Reshaping a minibinder against a Lactobacillus Smr/MutS protein

The target, a Smr/MutS family protein from Lactobacillus, has the sequence: RQKQQAQRRATSASRSSRARSSLDLRGQRYEEAMVNLDRYFDTILLSGLSTVTIIHGIGTGAIRQGVQQYLKRNKHVKTYSYAPANEGGTGATIVTLK

The starting binder, 81 residues long, is: SNKEAIEKLIDKQVEIVLETAELLEDDEELRFQFNDLALQFQYELVEGYEDGDVEAAEAIAEEVDRIAQEFLAKKAEKEAQ

Predicted complex (target, then binder):
């Protein structure tokens, strides 16, 4: 039972990870967005994902800057880049994990 | 079209940034320096997309390429020492 449950969770996590490979922070207050960002990373680091996208929007740039500062300080982050044109551009940041 | 051409430049530069940072992975300081500088040029490139200015976009894309090559050369020089 425990072994089967772990196997089902691993399979579900893999499929869920592809479905949850992005986090949309648009429209959130700065403090809320940063909390949600941190919680998201806790979740995805257990998922086996190697690439995720953080959608922060353009606006005043506060959430964008907060996201990029978080990524710079996160030891599990390999690198990050703005997204391709059709994937959000400067309103989104692609993150590659170690 | 102009926008389509610029979209290809944007997408190519995303690949270059991610690949270059991966090659710099074991030098955290150099990788973060590259990332910070590259993000500034990527932002300018996407602004060029909004304006449809292909020449400006091409010039900015060339700067990202140049910076990528410069940082890889810096890494190679450090390893030779």
């Amino acid at each position: 039972r425990q072994k089967q449950q772990a196997q089902r969770r691993a399979t579900s996590a893999s499929r869920s990870s592809r479905a949850r490979s992005s986090l949309d922070l648009r429209g959130q207050r700065y403090e809320e967005a940063m909390v949600n960002l941190d919680r998201y990373f806790d979740t995805i680091l257990l998922s086996g994902l190697s690439t995720v996208t953080i959608i922060h929007g353009i606006g005043t740039g506060a959430i964008r800057q907060g996201v990029q500062q978080y990524l710079k300080r996160n030891k599990h982050v390999k690198t990050y880049s703005y997204a391709p044109a059709n994937e959000g551009g400067t309103g989104a940041t692609i993150v590659t994990l170690k | 079209s102009n926008k389509e051409a610029i979209e290809k430049l944007i997408d190519k530069q995303v690949e270059i940034v991610l690949e270059t940072a991966e090659l710099l992975e074991d030098d955290e300081e150099l990788r973060f320096q590259f990332n910070d500088l590259a993000l500034q040029f990527q932002y300018e490139l996407v602004e060029g997309y909004e304006d449809g200015d292909v020449e400006a976009a091409e010039a900015i894309a060339e700067e990202v390429d140049r910076i990528a090559q410069e940082f890889l050369a810096k890494k190679a020089e450090k390893e030779a020492q």

The site centres on a target strand running from Lys78 to Ala83, followed by a loop bearing Pro84 and Ala85, with Arg64, Gln68 and Lys72 on a neighbouring helix. The binder lays its first two helices across this surface. Every structure and binding outcome here is computed, not measured. Each mutant is built from the incumbent, the best design so far, and compared with it. Swaps always name binder residues.

If the Leu39→Met mutant were made, would it lose grip on the target? No, its predicted grip tightens greatly. Leu39, on the second helix, rests against the target's Gln68, Tyr80, Ser81 and Tyr82. Methionine gives up Gln68 and keeps the rest, while binder Leu18 newly reaches Tyr80. A flexible, unbranched hydrophobic chain may fit this aromatic stretch more comfortably. This mutant becomes the incumbent.

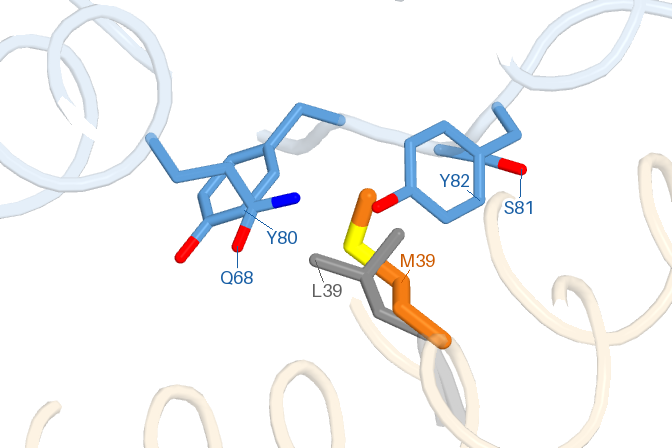
Leu39→Met beside target Gln68, Tyr80, Ser81 and Tyr82, with the old side chain gray, the new one orange and target residues blue. In every panel, a dashed line is a polar contact in that particular model; only those that persist from model to model count as bonds in the text.

Is binding diminished by Asp11→Asn + Val14→Ile? Yes, predicted binding falls sharply. On the first helix, Asp11 lies against target Pro84 and hydrogen-bonds to the Ala85 backbone; asparagine loses the bond and only grazes the proline. Ile14 keeps valine's partners, Ala83 and Pro84. The hold on the loop seems loosened, though neither swap can be singled out here.

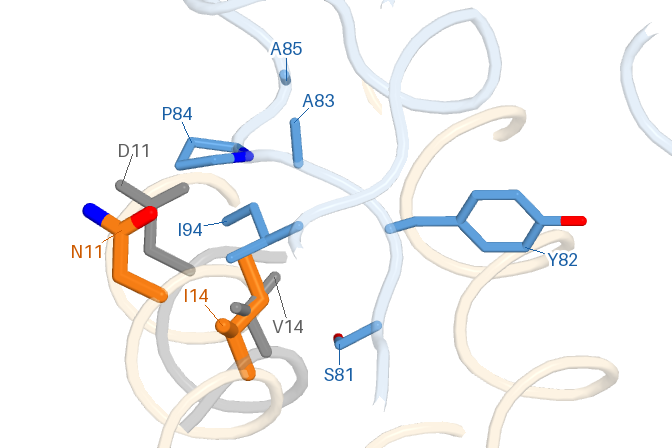
Asp11→Asn + Val14→Ile near target Ala83, Pro84 and Ala85.

Tell me, does Asn35→Glu gain or lose affinity? It loses a great deal of predicted affinity. Asn35, on the second helix, sits against target Tyr80 and hydrogen-bonds to its backbone. Glutamate is longer, charged and unable to donate a hydrogen bond, which may matter beside a strand. No reliable complex emerges, so its contacts are unknown.

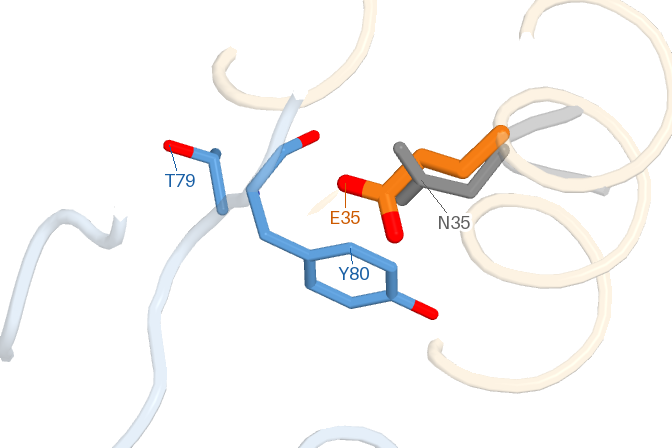
Asn35→Glu laid onto the earlier pose, with target Thr79 and Tyr80.

Does Gln42→Lys disrupt association with the target? Yes, modelled association is badly disrupted. Further along the second helix, Gln42 hydrogen-bonds to target Ser81 and the Tyr82 backbone, and leans on Tyr82. An amide both donates and accepts hydrogen bonds, whereas lysine only donates, a possible reason why this mutant finds no convincing placement.

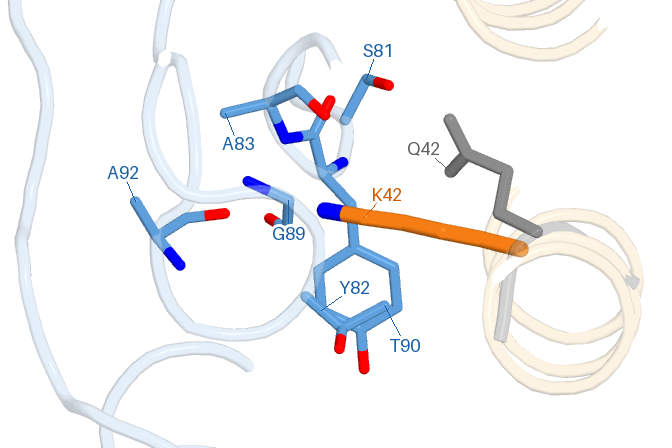
Gln42→Lys laid onto the earlier pose, near target Ser81, Tyr82 and Thr90.

Would Ala21→Lys + Phe32→Leu cost the binder its grip? Yes, the computed grip loosens severely. Ala21 on the first helix touches target Thr79, and Phe32 on the second touches Lys72. Lysine might crowd the strand, but with two swaps and an uncertain binding position, the cause stays open.

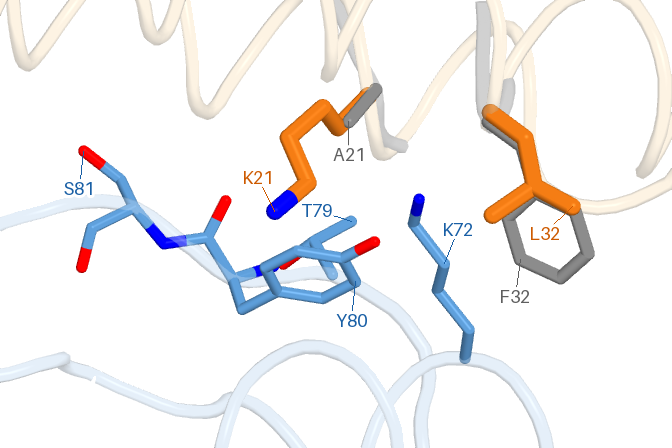
Ala21→Lys + Phe32→Leu laid onto the earlier pose, near target Lys72 and Thr79.

Is binding diminished by Glu25→Gln + Phe32→Asp? No, it is predicted to be greatly enhanced. Gln25, on the first helix, lies against target Lys78 just as glutamate does. Asp32 keeps the Lys72 contact and adds a hydrogen bond to Tyr80, while binder Arg31 gains one to the Val77 backbone. An acid plausibly suits a spot between a lysine and a tyrosine, but the credit belongs to the pair. Both swaps enter the incumbent.

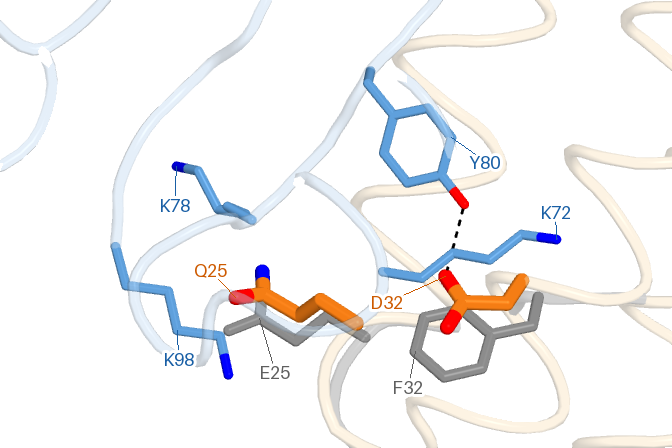
Glu25→Gln + Phe32→Asp among target Lys72, Lys78, Tyr80 and Lys98.

Tell me whether Ile10→Val + Asp32→Ile gains or loses affinity. It loses heavily in the prediction. Ile10, on the first helix, normally covers target Pro84 and Ala85. Now Val10 brushes Lys78 and Thr79, while Ile32 leaves Lys72 and Tyr80 to skim Ala85. The two positions have roughly traded ends of the site, suggesting that the whole binder has turned around. Either swap could be responsible.

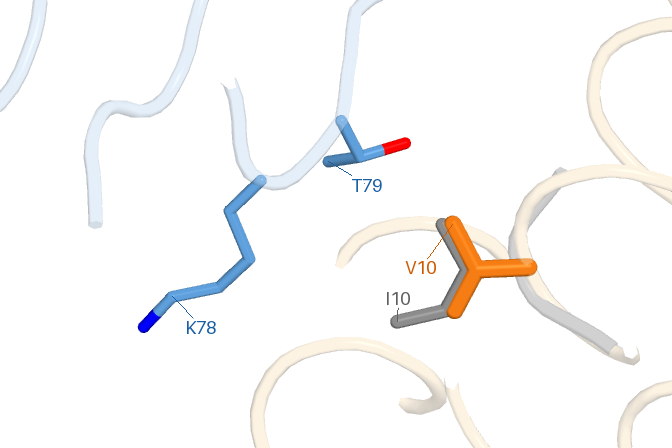
Ile10→Val with the old binder laid onto the new pose, beside target Lys78 and Thr79.

Does Val14→Ile alone disrupt association? Yes, predicted association suffers badly. Isoleucine still meets target Ala83 and Pro84, but binder Glu7 and Ile10 lose Ala85, and Asp11 no longer rests on Pro84. The extra carbon may wedge the first helix away from the loop. This swap could therefore explain the earlier double mutant without help from Asn11.

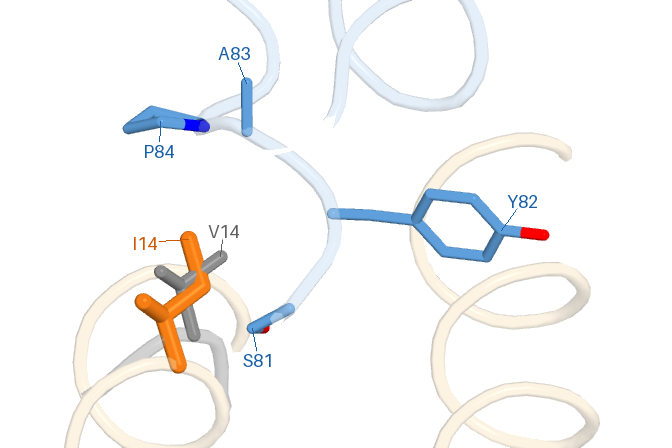
Val14→Ile against target Ser81, Tyr82, Ala83 and Pro84.

If we made Gln42→His, would the grip loosen? Yes, the predicted grip loosens greatly. Histidine can both donate and accept hydrogen bonds, yet the model cannot settle on a complex. Its rigid ring probably cannot reproduce glutamine's reach to target Ser81 and fit against Tyr82, so geometry seems to matter alongside polarity.

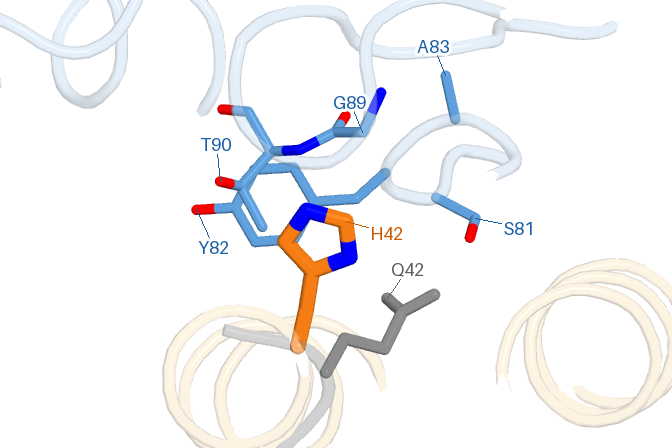
Gln42→His laid onto the earlier pose, near target Ser81, Tyr82 and Thr90.

Is binding diminished in the Asn35→Leu mutant? Yes, computed binding is much diminished. Leucine is close to asparagine in size and still lies against target Tyr80, but it cannot bond to the backbone. Binder Asp32 also loses its bond to Tyr80, and Glu28 its salt bridge to Lys98. Filling the space is apparently not enough.

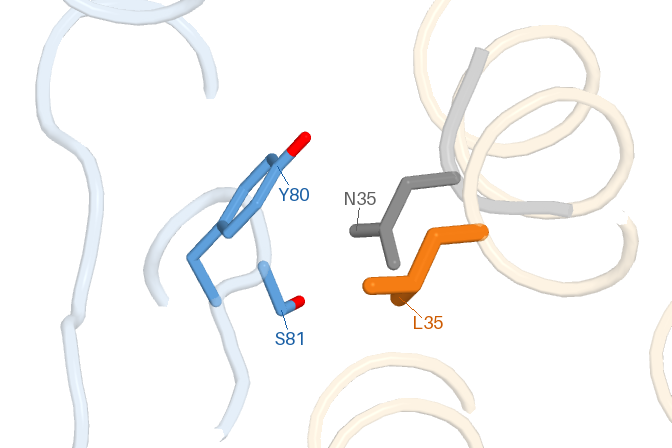
Asn35→Leu beside target Tyr80 and Ser81.

Tell me, is affinity gained or lost with Asn35→Met? Much is lost, the prediction says, and no dependable complex appears. Methionine is flexible but has no amide to offer the backbone of target Tyr80. Glutamate, leucine and methionine all lack that group, which suggests that asparagine's hydrogen bonding is what counts.

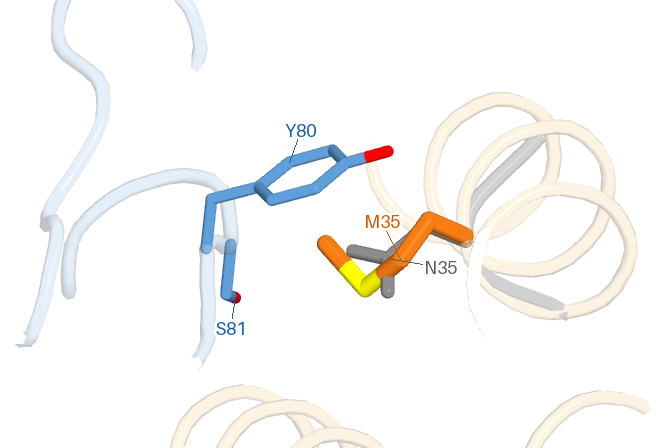
Asn35→Met laid onto the earlier pose, with target Tyr80 and Ser81.

Does Gln42→Ser disrupt association? Yes, modelled association is severely disrupted, leaving the binder's position uncertain. Serine is polar but probably too short to reach target Ser81 or cover Tyr82. Taken with lysine and histidine, it points to a need for both glutamine's length and its amide.

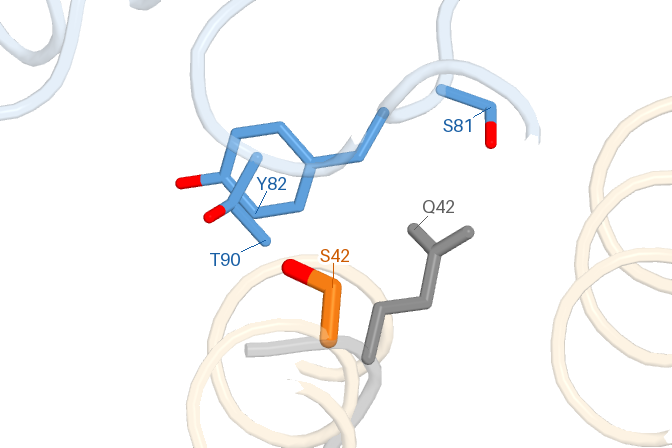
Gln42→Ser laid onto the earlier pose, near target Ser81, Tyr82 and Thr90.

Would the Leu18→Ile + Glu22→Phe mutant lose grip? Yes, its expected grip is far weaker. On the first helix, Leu18 spans target Thr79, Tyr80 and Ser81, whereas isoleucine, branching nearer the backbone, keeps only Ser81. Phe22 touches Lys78 but forfeits glutamate's salt bridge to it. Either loss, or both, could account for the result.

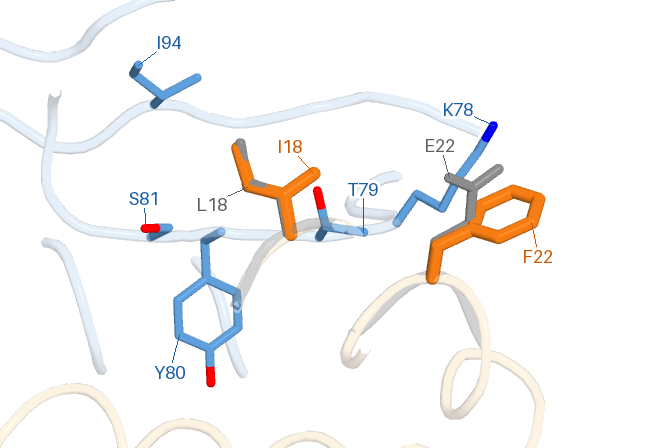
Leu18→Ile + Glu22→Phe along target Lys78, Thr79, Tyr80 and Ser81.

Is binding diminished by Met39→Asn? Yes, predicted binding drops steeply. The shorter, polar asparagine keeps target Tyr80 but lets go of Ser81 and Tyr82, and binder Ile10 and Val14 lose contacts near the loop. With leucine intermediate and methionine ahead, this position seems to reward hydrophobic reach.

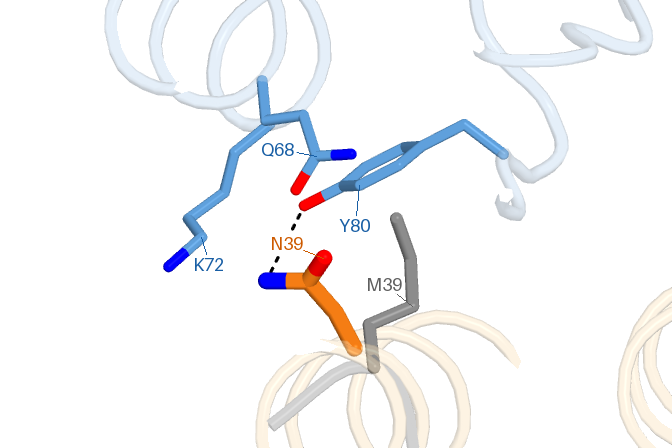
Met39→Asn with the old binder laid onto the new pose, near target Gln68, Lys72 and Tyr80.

Tell me whether Asp32→Tyr gains or loses affinity. It loses computed affinity by a wide margin. Tyrosine stays against target Lys72 and even bonds to its backbone, but the bond to Tyr80 goes, along with the negative charge. This single swap supports the inference that a small acid suits the spot better than a bulky ring.

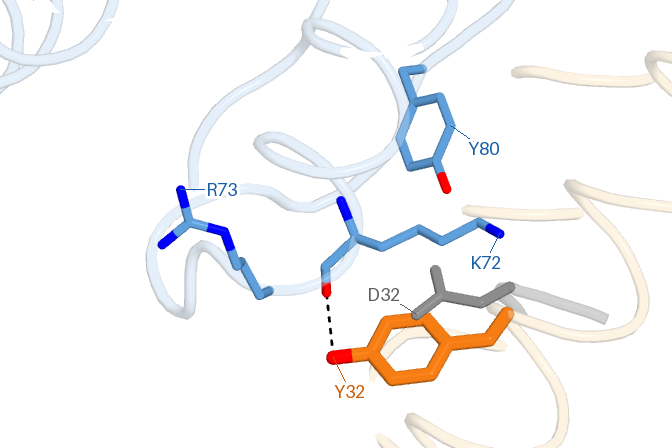
Asp32→Tyr near target Lys72, Arg73 and Tyr80.

Does Ala21→Gly disrupt association? No, association is predicted to improve. Alanine's methyl rests on target Thr79, while glycine only skims Thr79 and Lys78. The gains come elsewhere: binder Leu18 reaches Ile94, Arg31 settles against Thr79, and Asn35 hydrogen-bonds to that threonine. Glycine usually destabilizes a helix, but here it may let the surfaces nestle closer. The incumbent takes on Gly21.

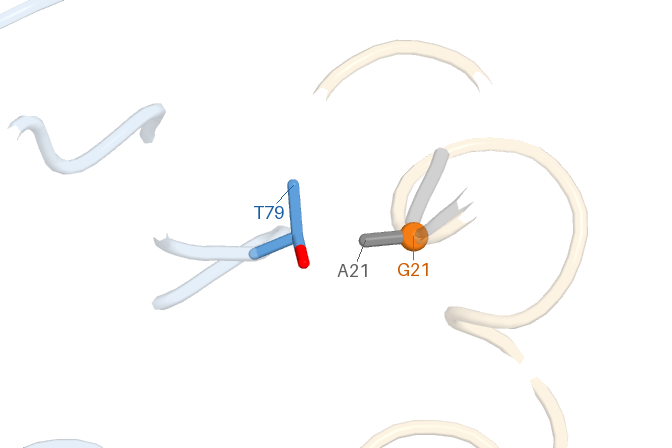
Ala21→Gly opposite target Thr79.

If Tyr43→Asp were made, would the binder lose grip? No, its predicted grip stays about the same. On the second helix, tyrosine's contact with target Thr90 gives way to a salt bridge with Arg64. One interaction appears to pay for the other, and the incumbent keeps Tyr43.

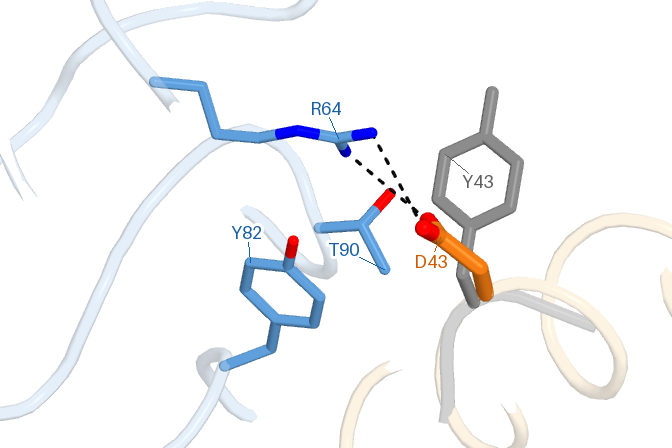
Tyr43→Asp near target Arg64, Tyr82 and Thr90.

Is binding diminished by Arg31→Val? Yes, modelled binding is greatly diminished. From the second helix, Arg31 hydrogen-bonds to the backbone of target Val77 and Lys78 and lies along Thr79. Valine makes neither bond and hardly reaches Lys78 or Thr79. A long hydrogen-bond donor seems needed to fasten this end of the strand.

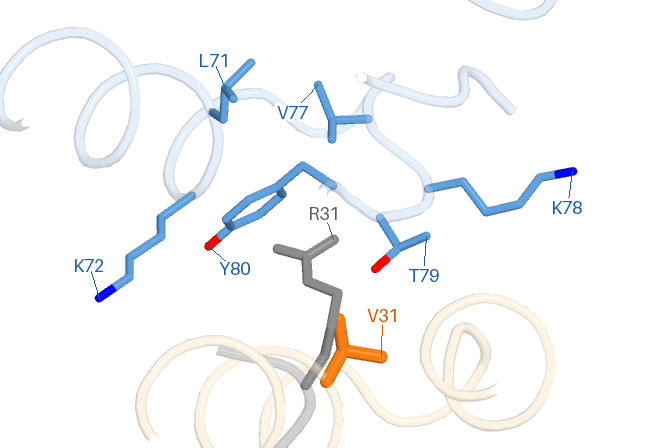
Arg31→Val near target Val77, Lys78 and Thr79.

The best design overall carries Ala21→Gly + Glu25→Gln + Phe32→Asp + Leu39→Met. It is predicted to bind far better than the starting design, through a confidently modelled interface.

Its sequence is: SNKEAIEKLIDKQVEIVLETGELLQDDEELRDQFNDLAMQFQYELVEGYEDGDVEAAEAIAEEVDRIAQEFLAKKAEKEAQ

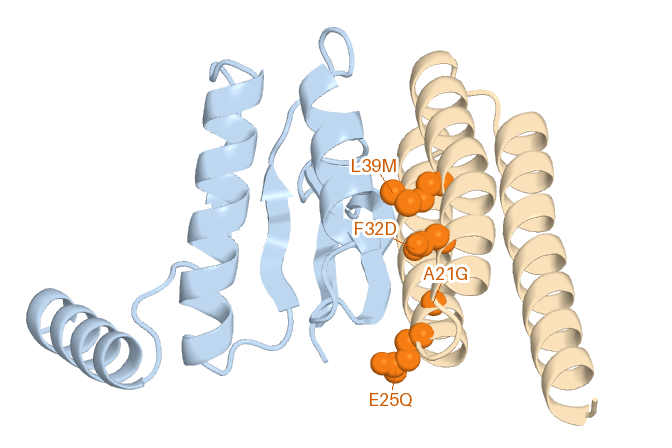
The final complex, with the target pale blue, the binder pale orange and the side chains that differ from the start as orange spheres.

What, then, does this target want? The predictions favor a binder that hydrogen-bonds along the strand, with a long donor at Arg31, a short amide at Asn35 and a longer amide at Gln42. They favor flexible, hydrophobic Met39 across target Tyr80 to Tyr82, compact Val14 against Ala83 and Pro84, and very little bulk at position 21, opposite Thr79.

Around that core, the favored design sets binder Asp32 between target Lys72 and Tyr80, and pairs Glu22, Glu28 and Asp36 with Lys78, Lys98 and Lys72, respectively. It also keeps Ile10, Asp11 and Leu18 and adopts Gln25, though none of these is tested alone. Position 43 accepts either tyrosine or aspartate. The predictions argue against replacing the amides at 35 and 42, shortening Arg31 or Met39, enlarging Val14, or putting a large ring at 32.